The target is a DUF222 domain-containing protein from Frankiaceae.

Target sequence: MQATTVAGVRGRPSAERLLGIYLNDHLAGSTAGLGLARRMARRHRALPVGPAVASIAEEIEADRAAFLALFDRLGITRRRYKVALGWLAELVARAKSNGRLVASSPLSSVVELEALRLGVEGKRLGWVTLATIARRDAELGLDPAEFDALVDRAARQADRLDHLRVQAIQEALGR

Starting minibinder sequence: MTEEEKFLENAIDILLRLLGDDNTNKAIDRKIEILREARDAIEENRDIVDDPEERRIYEILLEAIDIVIERLRRARS

Predicted structure:
């Protein structure tokens, strides 16, 4: 690991900038993930996957709240405009892809569950990064156990999404 | 030009670039469907945020989408 501590949060402009960029990139993913999970829960309310997706969406909302609190705790500025533009581009790209597969409602579910599953993996890696930093730099006052718990929680979300995605595939084939 | 006006212009530019230049009626209808899906996601995020500045950002994104939808509808004829 470089000698540049997470001190970019506390003192050095370039290191602070890099951590800020990293966390803001994960903020975009967390926002996109929550939005997608809520949209899926709403659109699939009457389908077998609906209750499970709603449960995951609630967990993702709680995880995002914990992540947002880190910006305040670390004094990191949210790069709101840039993050929002990146997220807008991602939404359009996903909708373009879904349109080609949306001839069937079950295929749309498969594609959306895949996207959410990949987003949860990005979140899990973000928590791993933060846990690693917390262990190395006690000066930040971050509890590694908090992040370890979030890593495990994201791993369980990913496993549930993998299962739901298989179920959606099986439903699409039964048409 | 204010920061919000620049943000709106940038959002419109991104939408136009990603949707492309094909303006057959069939392409326009597809673009509007894409924009409606994006719009739904943005409304969901707007509804979950407490921060007024972040909520304002989502309102501007919705405005950008609505502007592009209206331009597409006019071009459809």
């Amino acid at each position: 690991m470089q000698a540049t501590t997470v001190a970019g949060v506390r003192g050095r402009p370039s290191a602070e900038r890099l951590l800020g960029i990293y966390l803001n990139d994960h903020l975009a993913g967390s926002t996109a993930g929550l939005g997608l999970a809520r949209r899926m829960a709403r659109r699939h309310r009457a389908l077998p996957v609906g209750p499970a997706v709603a449960s995951i969406a609630e967990e993702i909302e709680a995880d995002r709240a914990a992540f947002l609190a880190l910006f305040d705790r670390l004094g990191i500025t949210r790069r709101r405009y840039k993050v929002a533009l990146g997220w807008l581009a991602e939404l359009v790209a996903r909708a373009k892809s879904n349109g080609r597969l949306v001839a069937s409602s079950p295929l749309s579910s498969v594609v959306e569950l895949e996207a959410l599953r990949l987003g949860v993996e990005g979140k899990r890696l973000g928590w791993v990064t933060l846990a690693t930093i917390a262990r190395r730099d006690a000066e930040l006052g971050l509890d590694p156990a908090e992040f370890d718990a979030l890593v495990d929680r994201a791993a369980r979300q990913a496993d549930r999404l993998d299962h739901l995605r298989v179920q959606a595939i099986q439903e699409a084939l039964g048409r | 030009m204010t920061e919000e006006e620049k943000f709106l212009e940038n959002a419109i530019d991104i939408l136009l670039r990603l949707l492309g230049d094909d303006n057959t009626n069939k392409a326009i209808d597809r673009k509007i469907e894409i924009l409606r899906e994006a719009r739904d996601a943005i409304e969901e995020n707007r509804d979950i945020v407490d921060d007024p500045e972040e909520r304002r950002i989502y309102e501007i994104l919705l405005e950008a989408i609505d502007i592009v939808i209206e331009r597409l509808r006019r071009a459809r004829s």

All complexes here are computer models, and all binding outcomes are predicted from them rather than measured.

## Step 1: E53Q

Problem: Does the E53Q variant lose predicted affinity for the target?

Solution: No, predicted affinity is preserved. Glu53, in binder helix 3, forms a salt bridge with target Arg80. Glutamine gives up the charge but still rests against that arginine, suggesting that this charge pair is dispensable. The starting design remains the baseline.

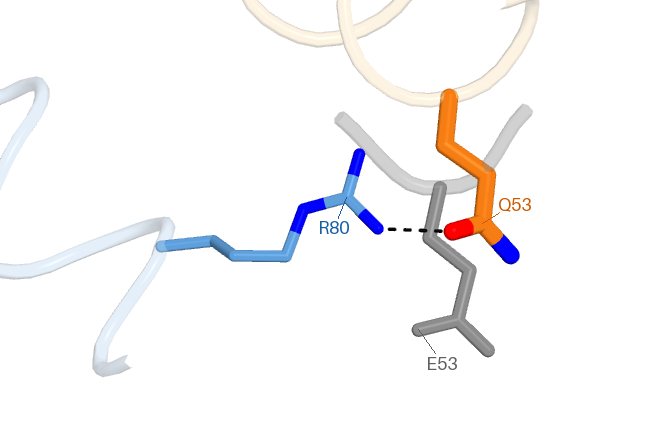
E53Q beside target Arg80, with the old side chain gray, the new one orange and the target's residues blue. The close-ups each come from a single predicted structure, whose polar contacts are dashed; a bond that most other predictions lack is treated as absent in the text.

## Step 2: L15M

Problem: Is this binder improved by L15M?

Solution: It appears not; modelled binding hardly changes. In binder helix 1, leucine and the more flexible methionine both touch target Leu88, so either hydrophobic side chain seems to serve. Leu15 stays.

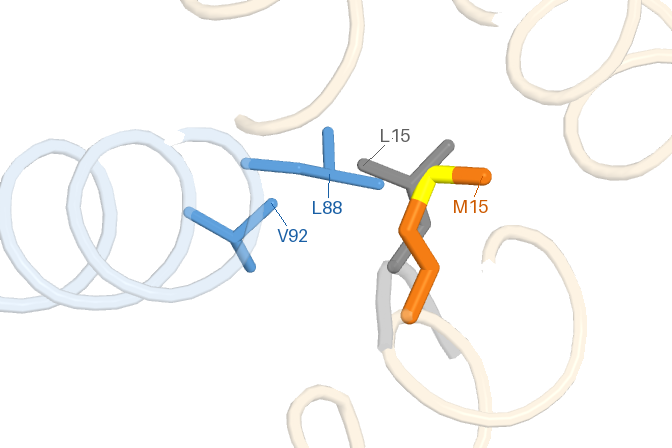
L15M with target Leu88 and Val92.

## Step 3: I14G

Problem: Could I14G boost the binder's predicted affinity?

Solution: No, binding is expected to stay level. Ile14, in binder helix 1, lies against target Leu85 and Ala89, while glycine, lacking a side chain, keeps no lasting contact. The contacts do not explain why this loss is tolerated. The baseline keeps Ile14.

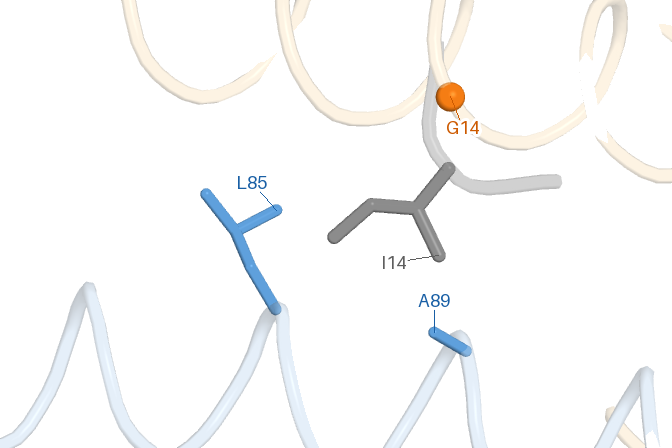
I14G with target Leu85 and Ala89.

## Step 4: N10Q+I48V

Problem: How would N10Q+I48V change the interaction with the target?

Solution: It is predicted to strengthen it. In binder helix 1, Gln10 touches target Leu85 as asparagine does. In helix 2, the smaller Val48 gives up target Leu34 but stays against Arg38 and adds a backbone hydrogen bond to it. Binder Glu44 also gains a salt bridge with target Arg39. Helix 2 may sit better against these arginines, though neither change can be credited alone. Both enter the baseline.

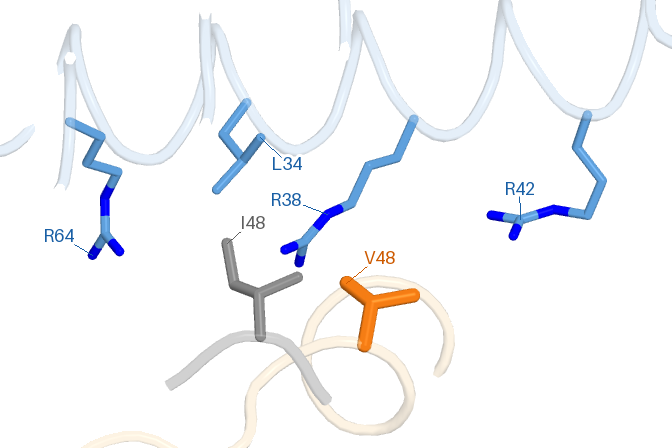
I48V with target Leu34, Arg38, Arg42 and Arg64.

## Step 5: N45V

Problem: True or false: N45V weakens predicted binding.

Solution: False; predicted binding barely shifts. At this site in binder helix 2, polar asparagine and nonpolar valine both meet target Trp87. Elsewhere, binder Ile34 picks up target Val92 while binder Leu61 leaves Trp87, perhaps an even trade. Asn45 stays.

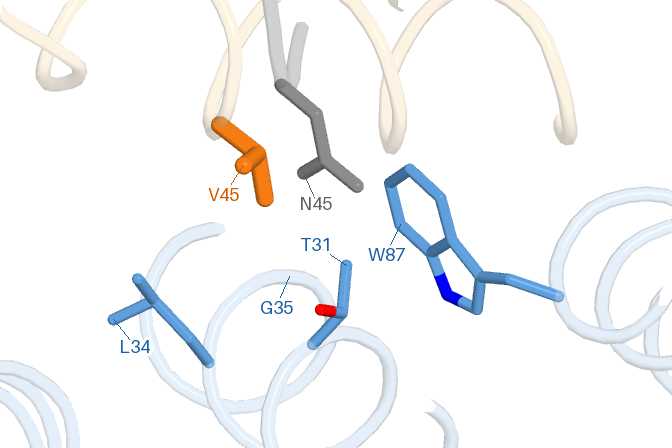
N45V with target Thr31, Leu34, Gly35 and Trp87.

## Step 6: A38L

Problem: Would the binder be expected to bind better or worse after A38L?

Solution: Neither; the prediction is similar. Ala38, in binder helix 2, only grazes target Leu91 and Val92, whereas leucine presses against both and reaches Leu101. Binder Ala41, however, shifts from Leu91 to Leu101, and binder Ile34 loses target Ala95. The added bulk seems to redistribute packing without improving it, and Ala38 stays.

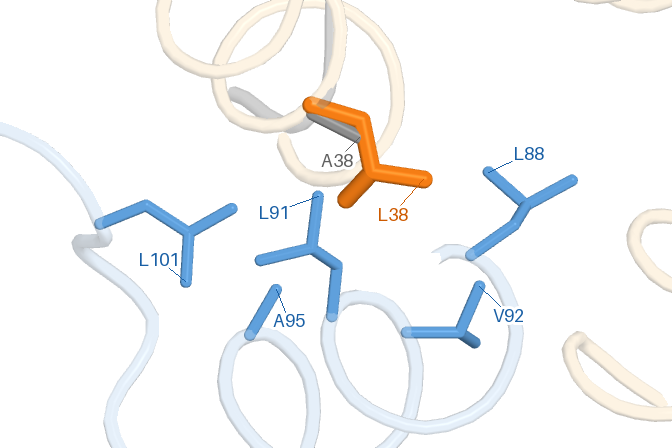
A38L with target Leu91, Val92, Ala95 and Leu101.

## Step 7: E44D+Y58I

Problem: Does the E44D+Y58I variant lose predicted affinity?

Solution: Yes, affinity is lost in the model. In binder helix 2, the shorter Asp44 pairs with target Arg42 instead of Arg39. In helix 3, Ile58 only brushes target Trp87, against which tyrosine sits firmly. The salt bridge from binder Glu54 to target Arg64 also disappears, although binder Glu37 gains a hydrogen bond to target Asn98 and binder Ile65 reaches target Leu88. Lost aromatic packing is a plausible cause, but this step cannot separate the changes. The pair is dropped.

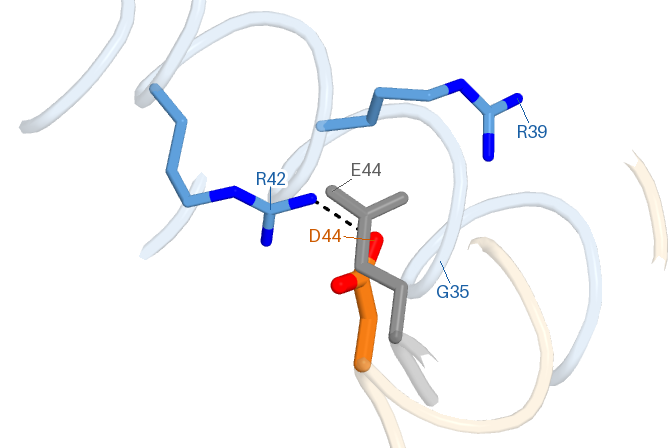
E44D with target Gly35, Arg39 and Arg42.

## Step 8: Y58F

Problem: Is this binder improved by Y58F?

Solution: It appears not; predicted binding worsens. Phenylalanine keeps the ring of binder Tyr58 and its contact with target Trp87, lacking only the hydroxyl. A ring alone therefore seems insufficient, though the contacts do not reveal what the hydroxyl contributes. Tyr58 stays.

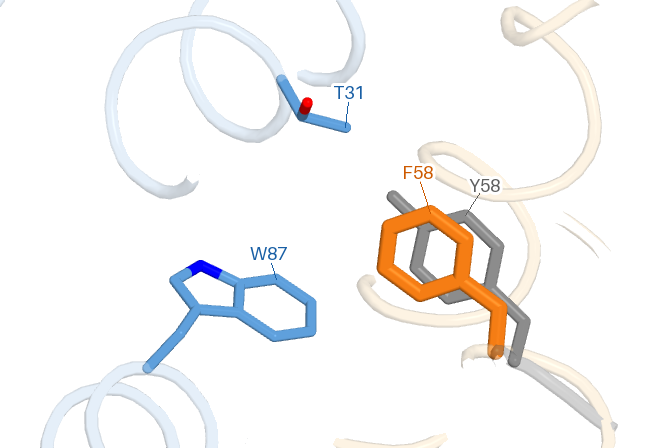
Y58F with target Thr31 and Trp87.

## Step 9: E54Q

Problem: Could E54Q boost modelled binding?

Solution: No, it likely stays level. Glu54, in binder helix 3, forms a salt bridge with target Arg64, while neutral glutamine merely skims Thr31, Arg64 and Arg80. New contacts in helix 2 may compensate: binder Glu37 and Ala41 reach target Gly99 and Leu101, respectively, and binder Asn45 hydrogen-bonds to target Arg39. The baseline is unchanged.

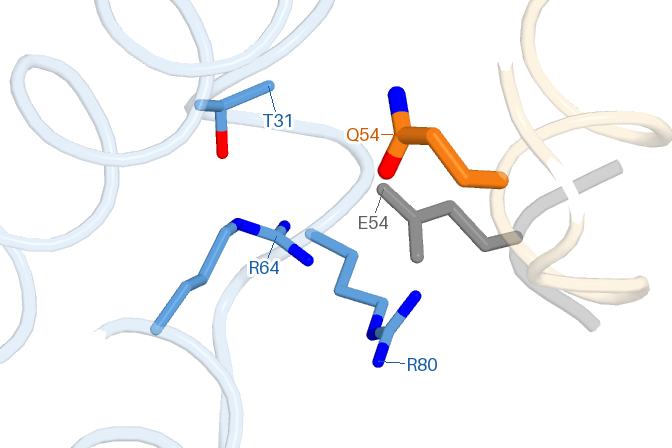
E54Q with target Thr31, Arg64 and Arg80.

## Step 10: A11V+I65Y

Problem: How would A11V+I65Y change the interaction with the target?

Solution: It is predicted to weaken it greatly. In the baseline, Ala11 of binder helix 1 lightly touches target Leu85 and Leu88, and Ile65 of helix 3 has no consistent target contact. With both enlarged, the binder cannot be reliably placed on the target, leaving no new contacts to interpret. The bulk may crowd the interface or the binder's own core, and either change could be responsible. Neither is kept.

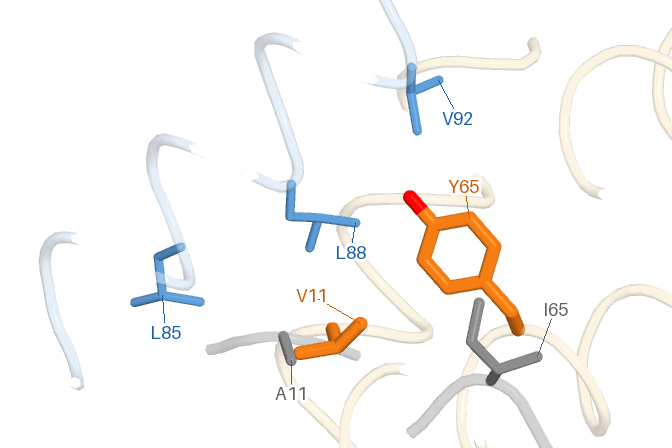
A11V+I65Y with target Leu85, Leu88 and Val92.

## Step 11: E54W

Problem: True or false: E54W makes this a weaker binder in the model.

Solution: False; computed binding is about the same. Binder Trp54 trades the salt bridge with target Arg64 for packing against Leu27, Ala28, Thr31 and Ala84. Helix 2 gains contacts with target Gly99, Leu101 and Val102, while binder Asp51 loses its salt bridge with target Arg80. Extra packing may offset the lost charge pairs. Glu54 stays.

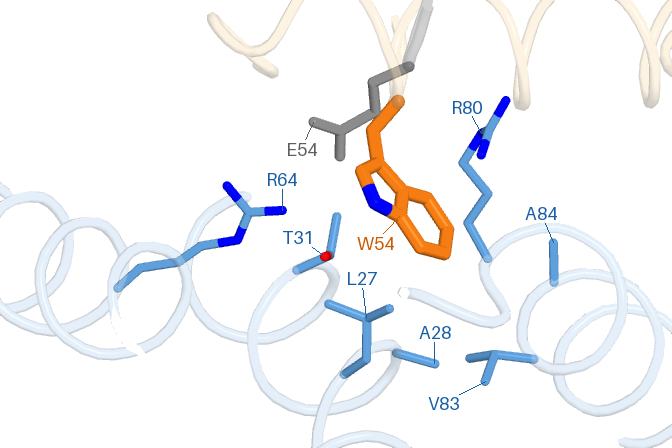
E54W with target Leu27, Ala28, Thr31, Arg64 and Ala84.

## Step 12: E44D

Problem: Would predicted binding be better or worse after E44D alone?

Solution: Better, according to the model. Binder Asp44 keeps glutamate's packing and salt bridge with target Arg39 and adds contact with Gly35. The shorter acid may fit more snugly over the glycine while still pairing with the arginine. This points to Y58I, alone or in combination, as the likely liability in step 7. E44D joins the baseline.

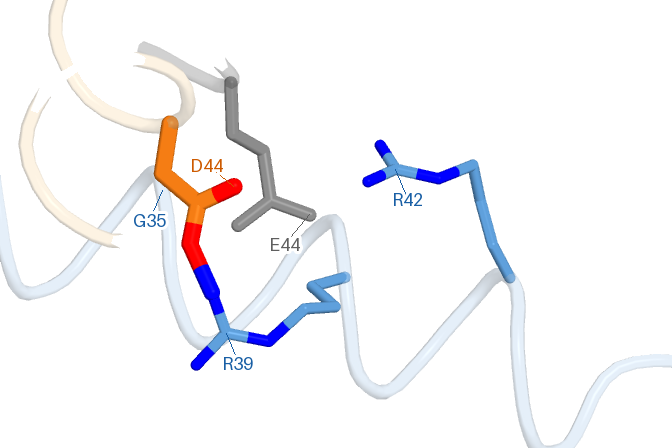
E44D with target Gly35, Arg39 and Arg42.

## Step 13: E3G+L18V

Problem: Does the E3G+L18V variant lose predicted affinity?

Solution: No, it is predicted to gain affinity. Both sites lie in binder helix 1. Gly3 gives up glutamate's contact with target Tyr81. Val18 retains leucine's contacts with target Ala89 and Val92 and its backbone hydrogen bond to Lys96, and adds Ala93. Binder Leu19 now reaches Val92, while binder Phe7 loses target Ala84. A compact valine may let the helix settle against the target's small alanines, but its effect is not isolated. Both changes are carried forward.

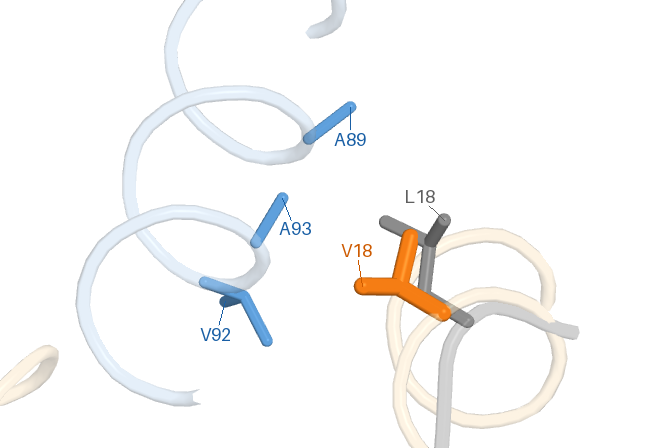
L18V with target Ala89, Val92 and Ala93.

## Step 14: Q10Y

Problem: Is this binder improved by Q10Y?

Solution: It appears not; predicted binding is much the same. Binder Tyr10 lies against target Leu85 just as glutamine does. Elsewhere, binder Ile34, Ile42 and Tyr58 gain packing while Ile14, Val18 and Ala38 lose some, apparently with no net benefit. Gln10 stays.

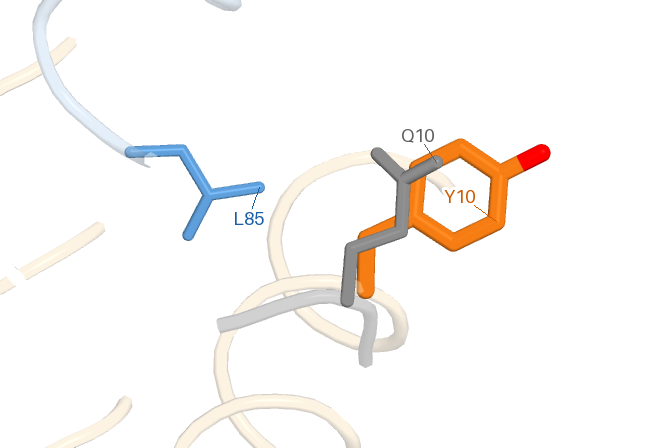
Q10Y with target Leu85.

## Step 15: A41R

Problem: Could A41R boost the binder's predicted affinity?

Solution: Yes, it is expected to boost binding. Ala41, in binder helix 2, touches target Trp87 and Leu91. Arginine keeps Leu91, leaves Trp87 and lies against target Arg39, bringing like charges close. Binder Asn45 also loses a hydrogen bond to the backbone of target Ala32. Packing by the long side chain may outweigh these costs, though the contacts do not fully explain the gain. A41R enters the baseline.

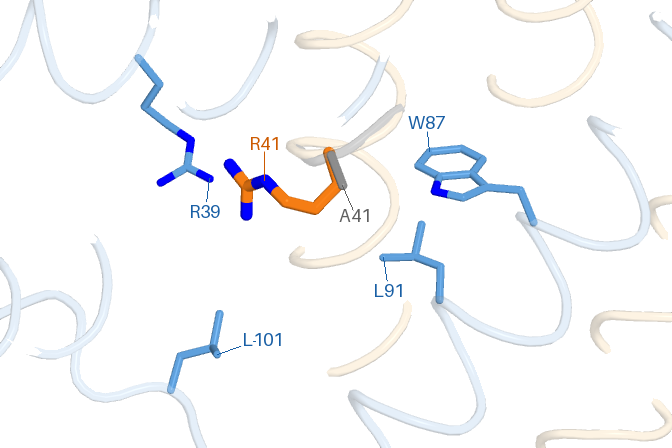
A41R with target Arg39, Trp87, Leu91 and Leu101.

## What the predictions favor

The best design carries E3G+N10Q+L18V+A41R+E44D+I48V and is predicted to bind far better than the start, with a confidently modelled interface.

Final sequence: MTGEEKFLEQAIDILLRVLGDDNTNKAIDRKIEILREARDRIEDNRDVVDDPEERRIYEILLEAIDIVIERLRRARS

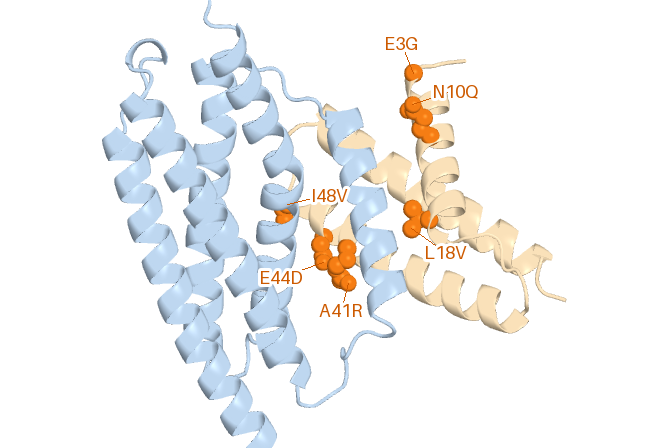
The final complex, with the target pale blue, the binder pale orange and side chains that differ from the start as orange spheres.

The predictions favor hydrophobic cover for the target's helical surface from Tyr81 to Ala95, supplied by binder Phe7, Ile14, Leu15, Val18, Leu19, Ile34, Ile42, Ile57 and Leu61. Against target Trp87, they prefer tyrosine at binder position 58.

Facing target Arg38, Arg39 and Arg42, they favor a short acid at binder position 44 and, despite its charge, arginine at 41. Compact valines at 18 and 48 each belong to a favorable pair of changes. The salt bridges from binder positions 53 and 54 appear individually dispensable, and positions 14, 15 and 45 tolerate the substitutions tried.

Large side chains at binder positions 10, 38 and 54 bring no predicted gain when tyrosine, leucine and tryptophan, respectively, are tried. The predictions argue against replacing Tyr58, even with phenylalanine, and most strongly against enlarging Ala11 and Ile65 together.